# Shaping a minibinder against a DnaA helix-turn-helix

The target was the DnaA protein helix-turn-helix from Pedobacter.

Target sequence: MKNIKEYKSIKTYTADLQLSRLELITDFVVYEYKIDRAELFSRTRKRVISEARRKIAFLGRMFYNISGDIIAKYLHVNNEWICQLIYTAWDYVSVDKEYYEEIQKLMVKLQMYHNVTLKPLI

Starting binder sequence: MRRERRRRRRRRRRLRRAAPRIFQEIVQELFDAADEEDEEAEQIVVQIAFQLFPAIISILHSL

The predicted pose of the binder on its target:
């Protein structure tokens, strides 16, 4: 019998579901910040794109339980870079009140976006 | 007294460094408890995680 940690991991979600939620977060961030979606997957170091990647990785990993491996593959970066993005975001929210407030506003808007996008009943 | 203050400060730094992992473990447990086919359960888990985040940050700031 599998141990509790492995069993939990298998039960939580599939890769397809995680990618679906990553697409939802990406669409939201692209809209919110008016960025070029293609640049997210490029090698650009533009600050606005780098910050968008950080927000996508942070929101996906921390609130949607999306694995770092899937986020890294999605954004075309290695796993170490994804870890850096996420932990840097934690550092920012811990010391920078403006960054923390921005993340809180994003969370509220993302929750509203999630509810409208995934529950259209016809 | 000074040694005790130094010990408290080191503990607070350890807690701050561990906060992302602790947060992530709690969220993982919530997702594991939810039925993945139930989108309402997922939305509730995400909502709980969004509410937990400011509580965790508040604790970190109080250290």
């Amino acid at each position: 019998m599998k141990n509790i940690k492995e069993y939990k991991s298998i039960k939580t979600y599939t890769a397809d579901l995680q990618l679906s939620r990553l697409e939802l977060i990406t669409d939201f961030v692209v809209y919110e910040y008016k960025i070029d979606r293609a640049e997210l997957f490029s090698r650009t170091r533009k600050r606005v794109i780098s910050e968008a990647r950080r927000k996508i990785a942070f929101l996906g990993r921390m609130f949607y339980n999306i694995s770092g491996d899937i986020i890294a593959k999605y954004l075309h970066v290695n796993n170490e870079w994804i870890c850096q993005l996420i932990y840097t975001a934690w550092d920012y929210v811990s010391v920078d009140k403006e960054y923390y407030e921005e993340i809180q506003k994003l969370m509220v808007k993302l929750q509203m976006y999630h509810n409208v996008t995934l529950k259209p009943l016809i | 007294m000074r040694r005790e203050r130094r010990r408290r400060r080191r503990r607070r730094r350890r807690l701050r460094r561990a906060a992302p992992r602790i947060f992530q473990e709690i969220v993982q447990e919530l997702f594991d408890a939810a039925d993945e086919e139930d989108e309402e359960a997922e939305q509730i888990v995400v909502q709980i995680a969004f509410q937990l985040f400011p509580a965790i940050i508040s604790i970190l700031h109080s250290l």

Every structure and every effect on binding described here was predicted by computation, not measured.

## The start of helix 2 and the surface around target Phe63

The first step, E39P, replaced a glutamate early in the binder's helix 2 that only grazed target Arg21. By the model, the design was about as likely to bind as before, and the substitution was set aside. Pro39 made no lasting contact with the target, but there had probably been little to lose.

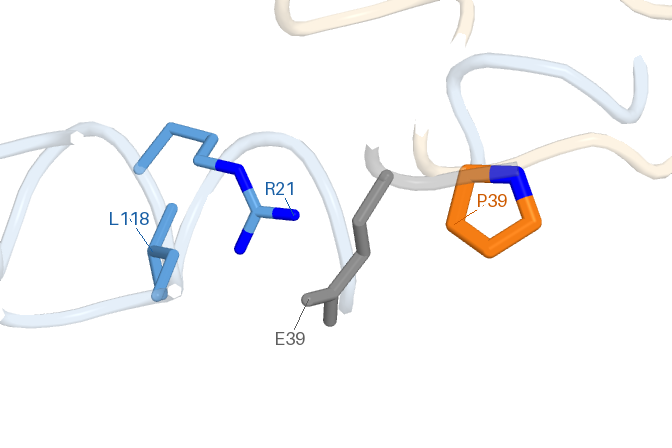
E39P beside target Arg21 and Leu118, with the old side chain in gray, the new one in orange and target residues in blue. Only one of the repeated predictions is pictured each time, with dashes for its possible hydrogen bonds; the description keeps to bonds found in a majority of the models.

The next step combined E29Y, F31W and A49G. In the starting binder, Glu29 had no regular partner, Phe31 rested against target Tyr64 and Asn65, and Ala49 lay on target Phe63. Together the substitutions were expected to leave affinity much the same, and none was kept. Trp31 retained both partners, reached target Tyr13 and formed a hydrogen bond to the backbone of target Phe63. Gly49 scarcely met that phenylalanine, and Tyr29 found no partner. Binder Val27 and Gln43 gained packing, while binder Gln28 traded its hydrogen bond to target Asn65 for simple contact. Gains and losses may have cancelled.

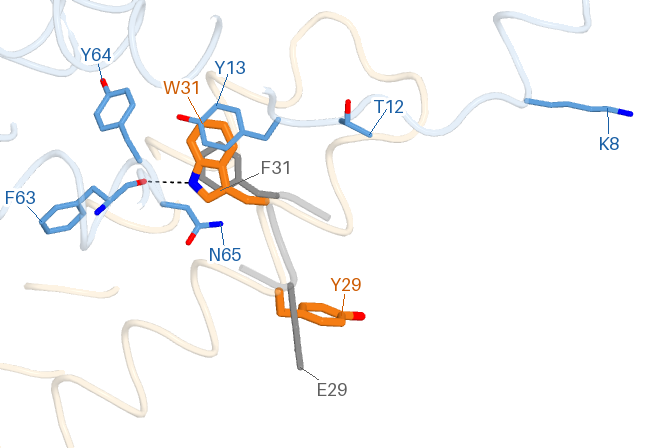
F31W and E29Y, with target residues including Tyr13, Phe63, Tyr64 and Asn65.

A49D put a carboxylate where the binder's alanine had touched target Phe63. The model judged this design far less likely to bind, so alanine stayed. No reliable arrangement of the complex emerged. A plausible cause was the cost of stripping water from a charged group and pressing it against a nonpolar ring.

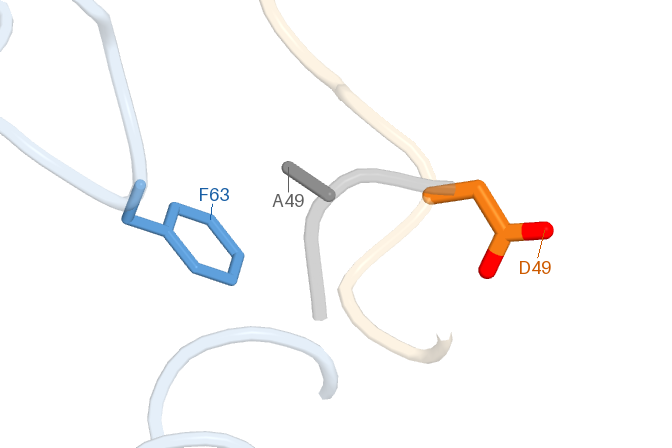
A49D and target Phe63.

## The loop and helix 1

In the loop between the binder's helices, E36P replaced a glutamate that brushed target Tyr13, Thr14 and Leu17. The substitution was expected to enhance affinity, and it was carried forward. Pro36 settled against target Ile10, Lys11 and Thr12. A compact, uncharged residue probably fitted this stretch of the target better than a long, acidic one.

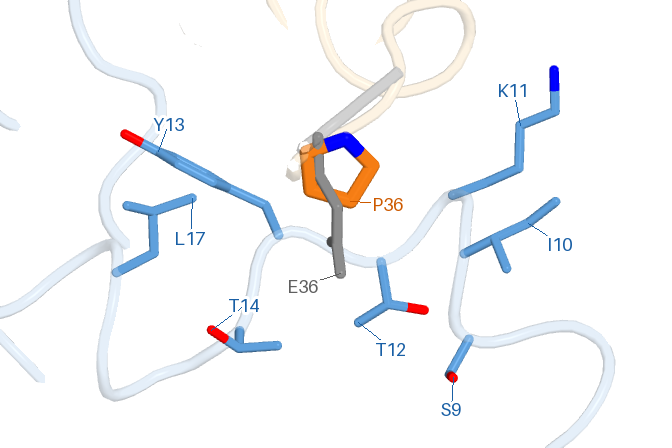
E36P with target residues Ser9 through Thr14 and Leu17.

A19K lengthened a side chain in the binder's helix 1, where alanine had sat against target Trp90. Binding became less likely, by the model, than for the best design so far, and Ala19 was retained. Lys19 still touched the tryptophan, but binder Phe53 lost contact with target Ile103. The long, charged side chain may have disturbed the seating of nearby nonpolar groups.

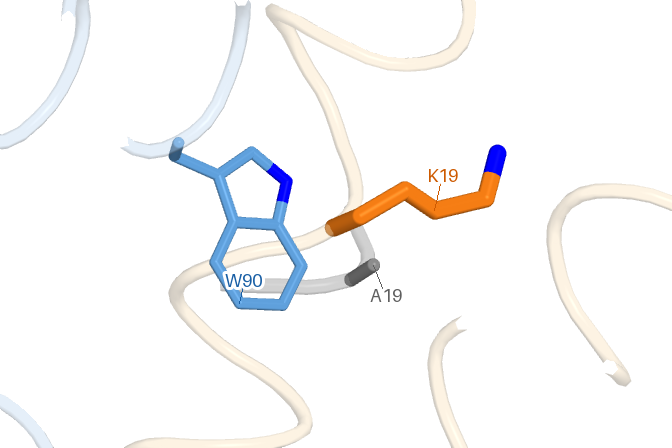
A19K and target Trp90.

F31L removed the binder ring that now lay against target Tyr13, Tyr64 and Asn65. A large reduction in affinity was predicted, and the substitution was discarded. Of those target residues, Leu31 reached only Asn65. Leucine is also hydrophobic, but it apparently lacked the reach and flat face needed to engage the tyrosines.

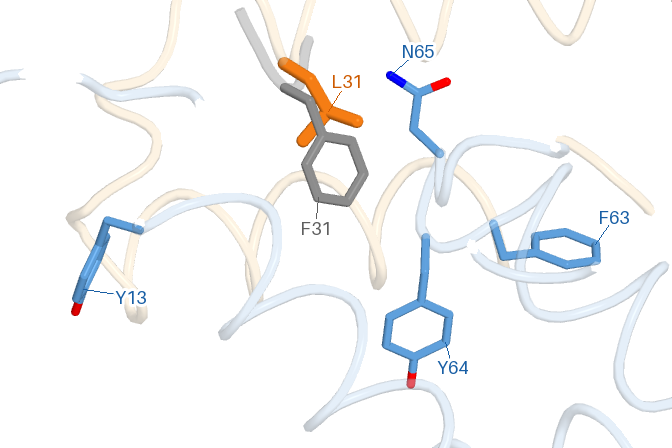
F31L among target Tyr13, Phe63, Tyr64 and Asn65.

P20H exchanged a helix 1 proline that leaned on target Tyr87 and Trp90. The resulting binder was more likely to bind, by the model, and became the best design so far. His20 kept both contacts and added target Met62, while the backbone of binder Arg16 gained a hydrogen bond to target Trp90. The larger side chain probably filled the site more fully. Removing proline, which cannot donate a backbone hydrogen bond, may also have helped the helix.

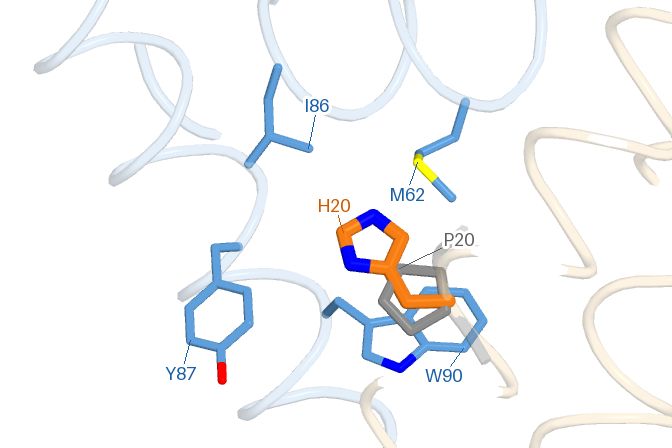
P20H with target Met62, Ile86, Tyr87 and Trp90.

F31Y added a hydroxyl to the binder ring lying among target Tyr13, Tyr64 and Asn65. Expected affinity hardly moved, so phenylalanine remained. Tyr31 preserved the packing and formed a hydrogen bond to the backbone of target Phe63, as tryptophan had. Taken with the leucine result, this suggested that the aromatic ring mattered most. An added hydrogen bond often does little more than replace one made with water.

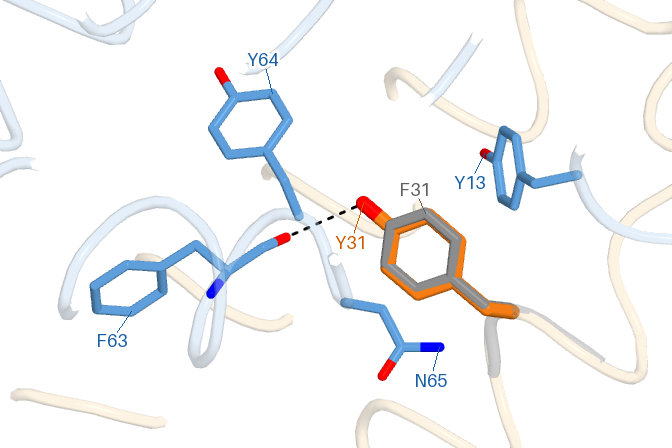
F31Y among target Tyr13, Phe63, Tyr64 and Asn65.

## Binder position 42 and the middle of helix 1

E42N shortened and neutralized a helix 2 glutamate that formed a salt bridge with target Arg21 and a hydrogen bond with target Tyr13. The model found binding about equally likely, and the substitution was not adopted. Asn42 only skimmed the arginine, while binder Gln47 gained a hydrogen bond to target Gln111. Either that bond compensated, or the glutamate's interactions were worth little.

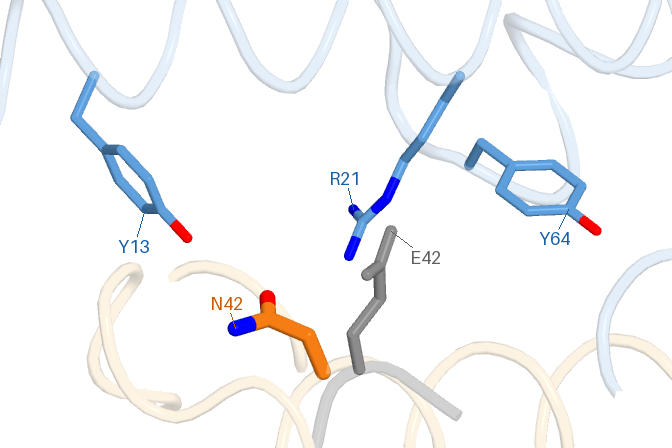
E42N near target Tyr13, Arg21 and Tyr64.

F23I, Q24A and E42Q were then made together. Binder Phe23 had nestled against target Met62, Phe63 and Trp90, binder Gln24 had touched the same methionine, and binder Glu42 had engaged target Tyr13 and Arg21. The combination was expected to reduce affinity sharply and was dropped. The model could not place this binder with confidence, leaving no contacts to interpret. Loss of the Phe23 ring was a reasonable suspect, but this step could not separate the three effects.

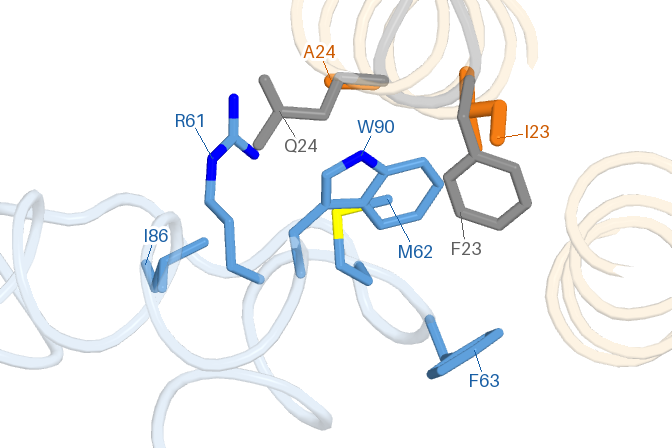
F23I and Q24A with target Arg61, Met62, Phe63, Ile86 and Trp90.

E42R reversed the charge of the binder residue paired with target Arg21 and Tyr13. Predicted affinity was essentially unchanged, and Glu42 stayed. Arg42 gave up both partners and made only glancing contact with target Leu17, while binder Phe50 picked up target Tyr64. Since both neutralization and reversal were tolerated, the salt bridge seemed dispensable.

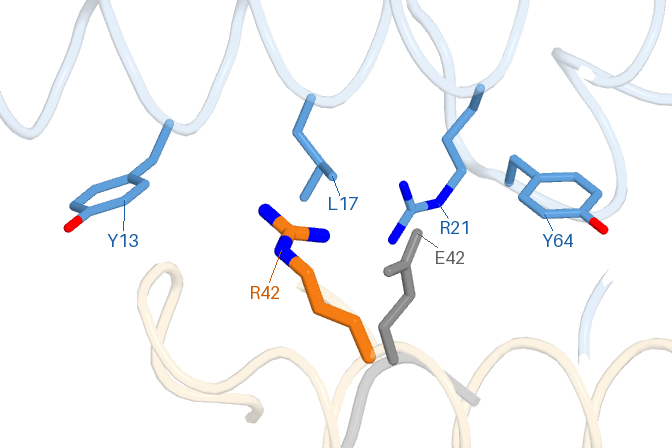
E42R near target Tyr13, Leu17, Arg21 and Tyr64.

## Helix 2 and the loop

F53N placed a small amide in the binder's helix 2, where phenylalanine had occupied a pocket formed by target Phe58, Phe63, Trp90, Val93, Tyr100, Ile103 and Met107. By the model, the variant was far less likely to bind, and it was rejected. Asn53 touched only target Phe63. New contacts from binder Pro36 and Pro54, to target Ile10 and Gln104 respectively, evidently could not make up for a poorly filled nonpolar pocket.

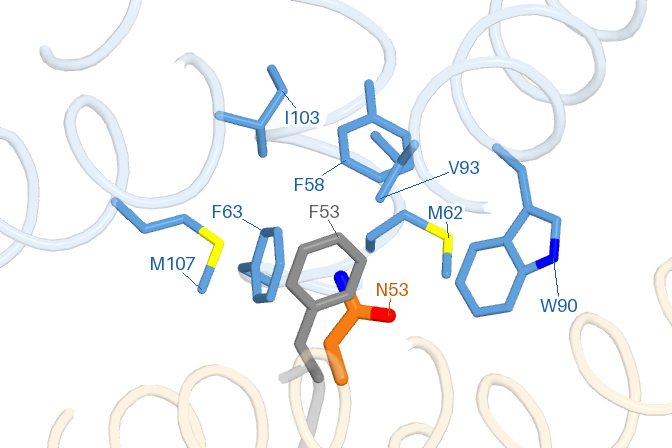
F53N with target residues including Phe58, Phe63, Trp90 and Met107.

Back in the loop, P36S replaced the binder proline, which at this stage rested on target Lys11. The substitution was expected neither to enhance nor to reduce affinity appreciably, so proline was kept. Ser36 lay against target Thr12 and formed a hydrogen bond to its backbone. The earlier gain here may therefore have owed more to replacing glutamate with something small and neutral than to proline's rigidity.

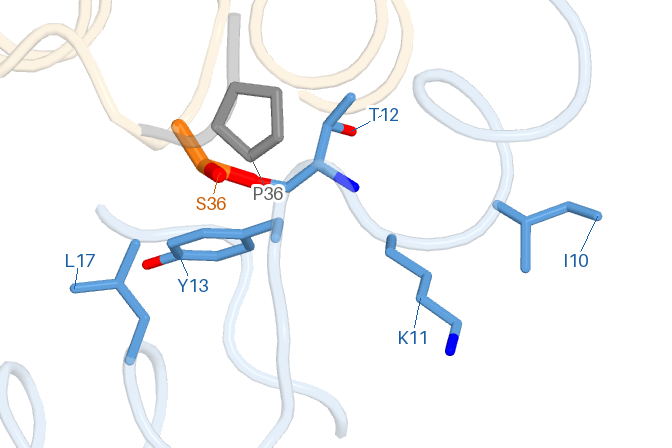
P36S with target Ile10, Lys11, Thr12, Tyr13 and Leu17.

F53V put a branched, nonpolar side chain in place of the binder ring that spanned the pocket between target Phe63, Trp90 and Tyr100. Binding became much less likely in the model, and Phe53 remained. Val53 reached only target Phe63. Binder Ile57 and His61 also lost their respective contacts with target Trp90 and Tyr100, although binder Val27 gained target Asn65. Hydrophobic character without sufficient size appeared inadequate.

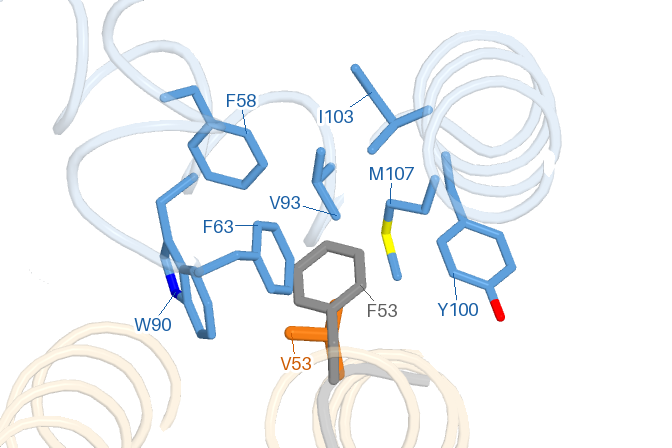
F53V with target residues including Phe58, Phe63, Trp90 and Tyr100.

E37Y altered a binder loop residue that had no persistent contact with the target. The modelled likelihood of binding stayed about level, and the substitution was left behind. Tyr37 met target Tyr13, and binder Gln47 formed a hydrogen bond to target Gln111. The contacts did not explain why these additions brought no benefit.

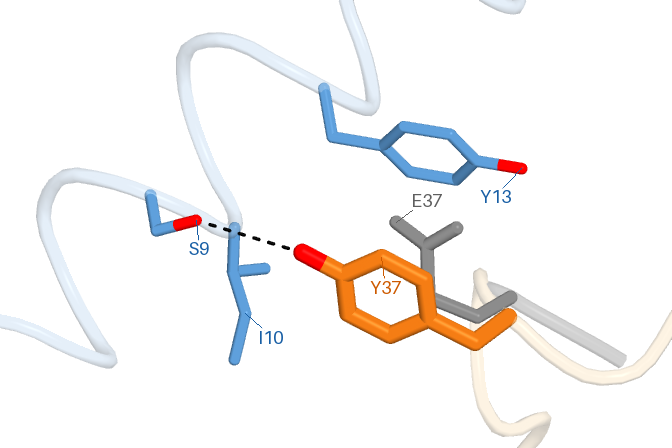
E37Y beside target Ser9, Ile10 and Tyr13.

With F53Q, a flexible polar side chain replaced the binder ring lodged among target Phe58, Phe63, Trp90 and their neighbors. This was expected to reduce affinity greatly and was not retained. Gln53 contacted only target Phe63. Binder Ile57 lost target Trp90, and binder His61 lost target Val93 and Ser94. Binder Arg16 and Arg17 gained salt bridges to target Asp91, but these seemed a poor exchange for a pocket filled by an aromatic ring.

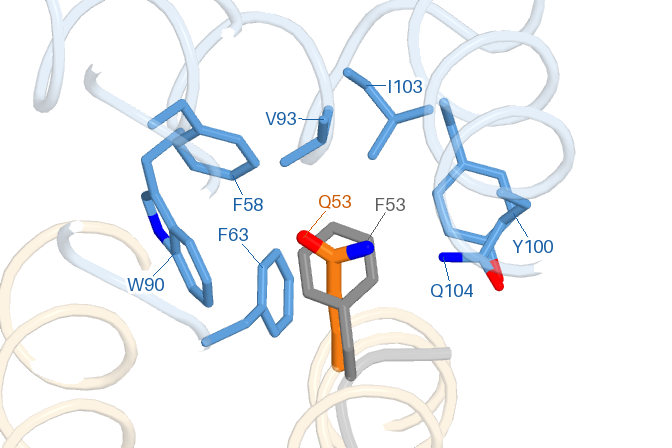
F53Q with target residues including Phe58, Phe63, Trp90 and Val93.

## Along both helices

The following step joined H20M, F50L and P54N. Binder His20 had touched target Met62, Tyr87 and Trp90; binder Phe50 had covered target Phe63, Met107, Leu110 and Gln111; and binder Pro54 had just reached target Tyr100 and Gln104. The model rated the combination more likely to bind, and all three substitutions entered the best design so far.

Met20 added target Ile86 to the histidine's partners, Asn54 formed a hydrogen bond to target Tyr100, and Leu50 kept only target Met107. Binder Phe31, Glu39 and Gln43 gained contacts, while binder Ala49 lost target Phe63 and binder Phe53 lost target Met107. Fuller packing at position 20, the new hydrogen bond or removal of a helical proline could each have helped, but none was tested alone.

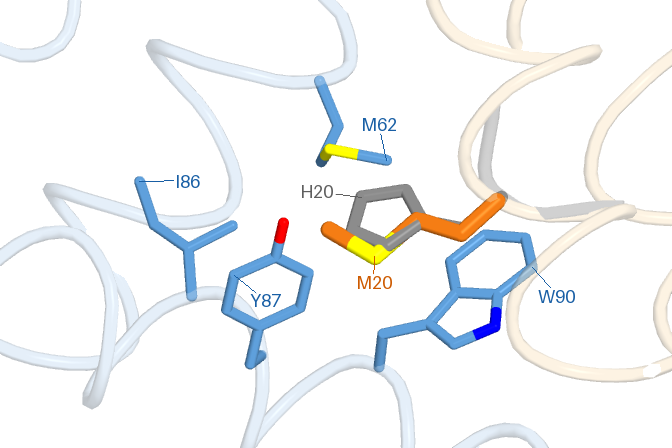
H20M with target Met62, Ile86, Tyr87 and Trp90.

Another step combined D35F, V46Y and H61S. Binder Asp35 had grazed target Lys11, and binder Val46 had fitted against target Tyr64 and Gln111. Binder His61 had formed a hydrogen bond to the backbone of target Val93 while touching target Ser94, Val95, Lys97 and Tyr100. Expected affinity fell steeply, and all three were discarded.

Phe35 still only grazed the lysine, Tyr46 shifted to target Phe63, and Ser61 retained just a faint contact with target Ser94. Binder Gln43 and Phe53 lost target Asn115 and Phe58, respectively. Crowding at position 46 or loss of the histidine's contacts might have been responsible, though the effects could not be separated.

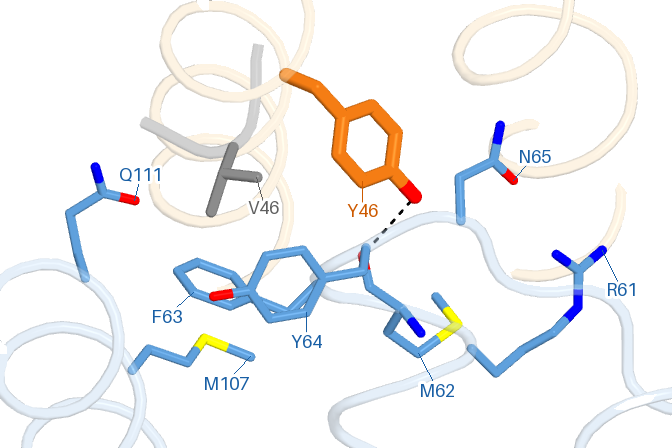
V46Y with target residues including Phe63, Tyr64, Met107 and Gln111.

## The interface as a whole

The best design overall carried P20M, E36P, F50L and P54N relative to the start, with position 20 having passed through histidine. By the model, it was far more likely to bind than the starting design, and its interface was predicted with confidence.

Final binder sequence: MRRERRRRRRRRRRLRRAAMRIFQEIVQELFDAADPEDEEAEQIVVQIALQLFNAIISILHSL

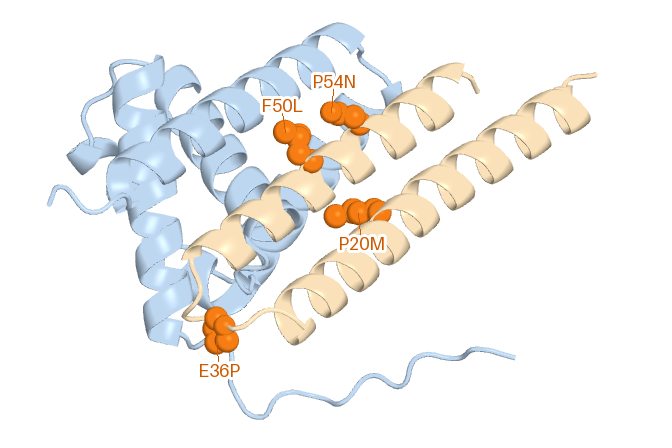
The whole final complex, with the target in pale blue, the binder in pale orange and side chains that differ from the start as orange spheres.

The predictions favored a binder built around aromatic anchors. Binder Phe53 filled the pocket lined by target Phe58, Phe63, Trp90 and Tyr100, where smaller or polar replacements were very costly. Binder position 31 called for an aromatic ring against target Tyr13 and Tyr64, with tyrosine serving about as well as phenylalanine. Binder Phe23, Val46 and His61 also appeared worth preserving, although they were changed only in combinations.

Around these anchors, the model preferred a side chain at binder position 20 that could reach target Met62 as well as Tyr87 and Trp90, and a small, neutral residue at binder position 36. Leu50 and Asn54 were favored in the binder as a set with Met20. Binder positions 37, 39 and 42 were indifferent to the single substitutions tried. The predictions argued against shrinking the aromatic anchors, putting lysine at binder position 19 beside target Trp90, or putting aspartate at binder position 49 beside target Phe63.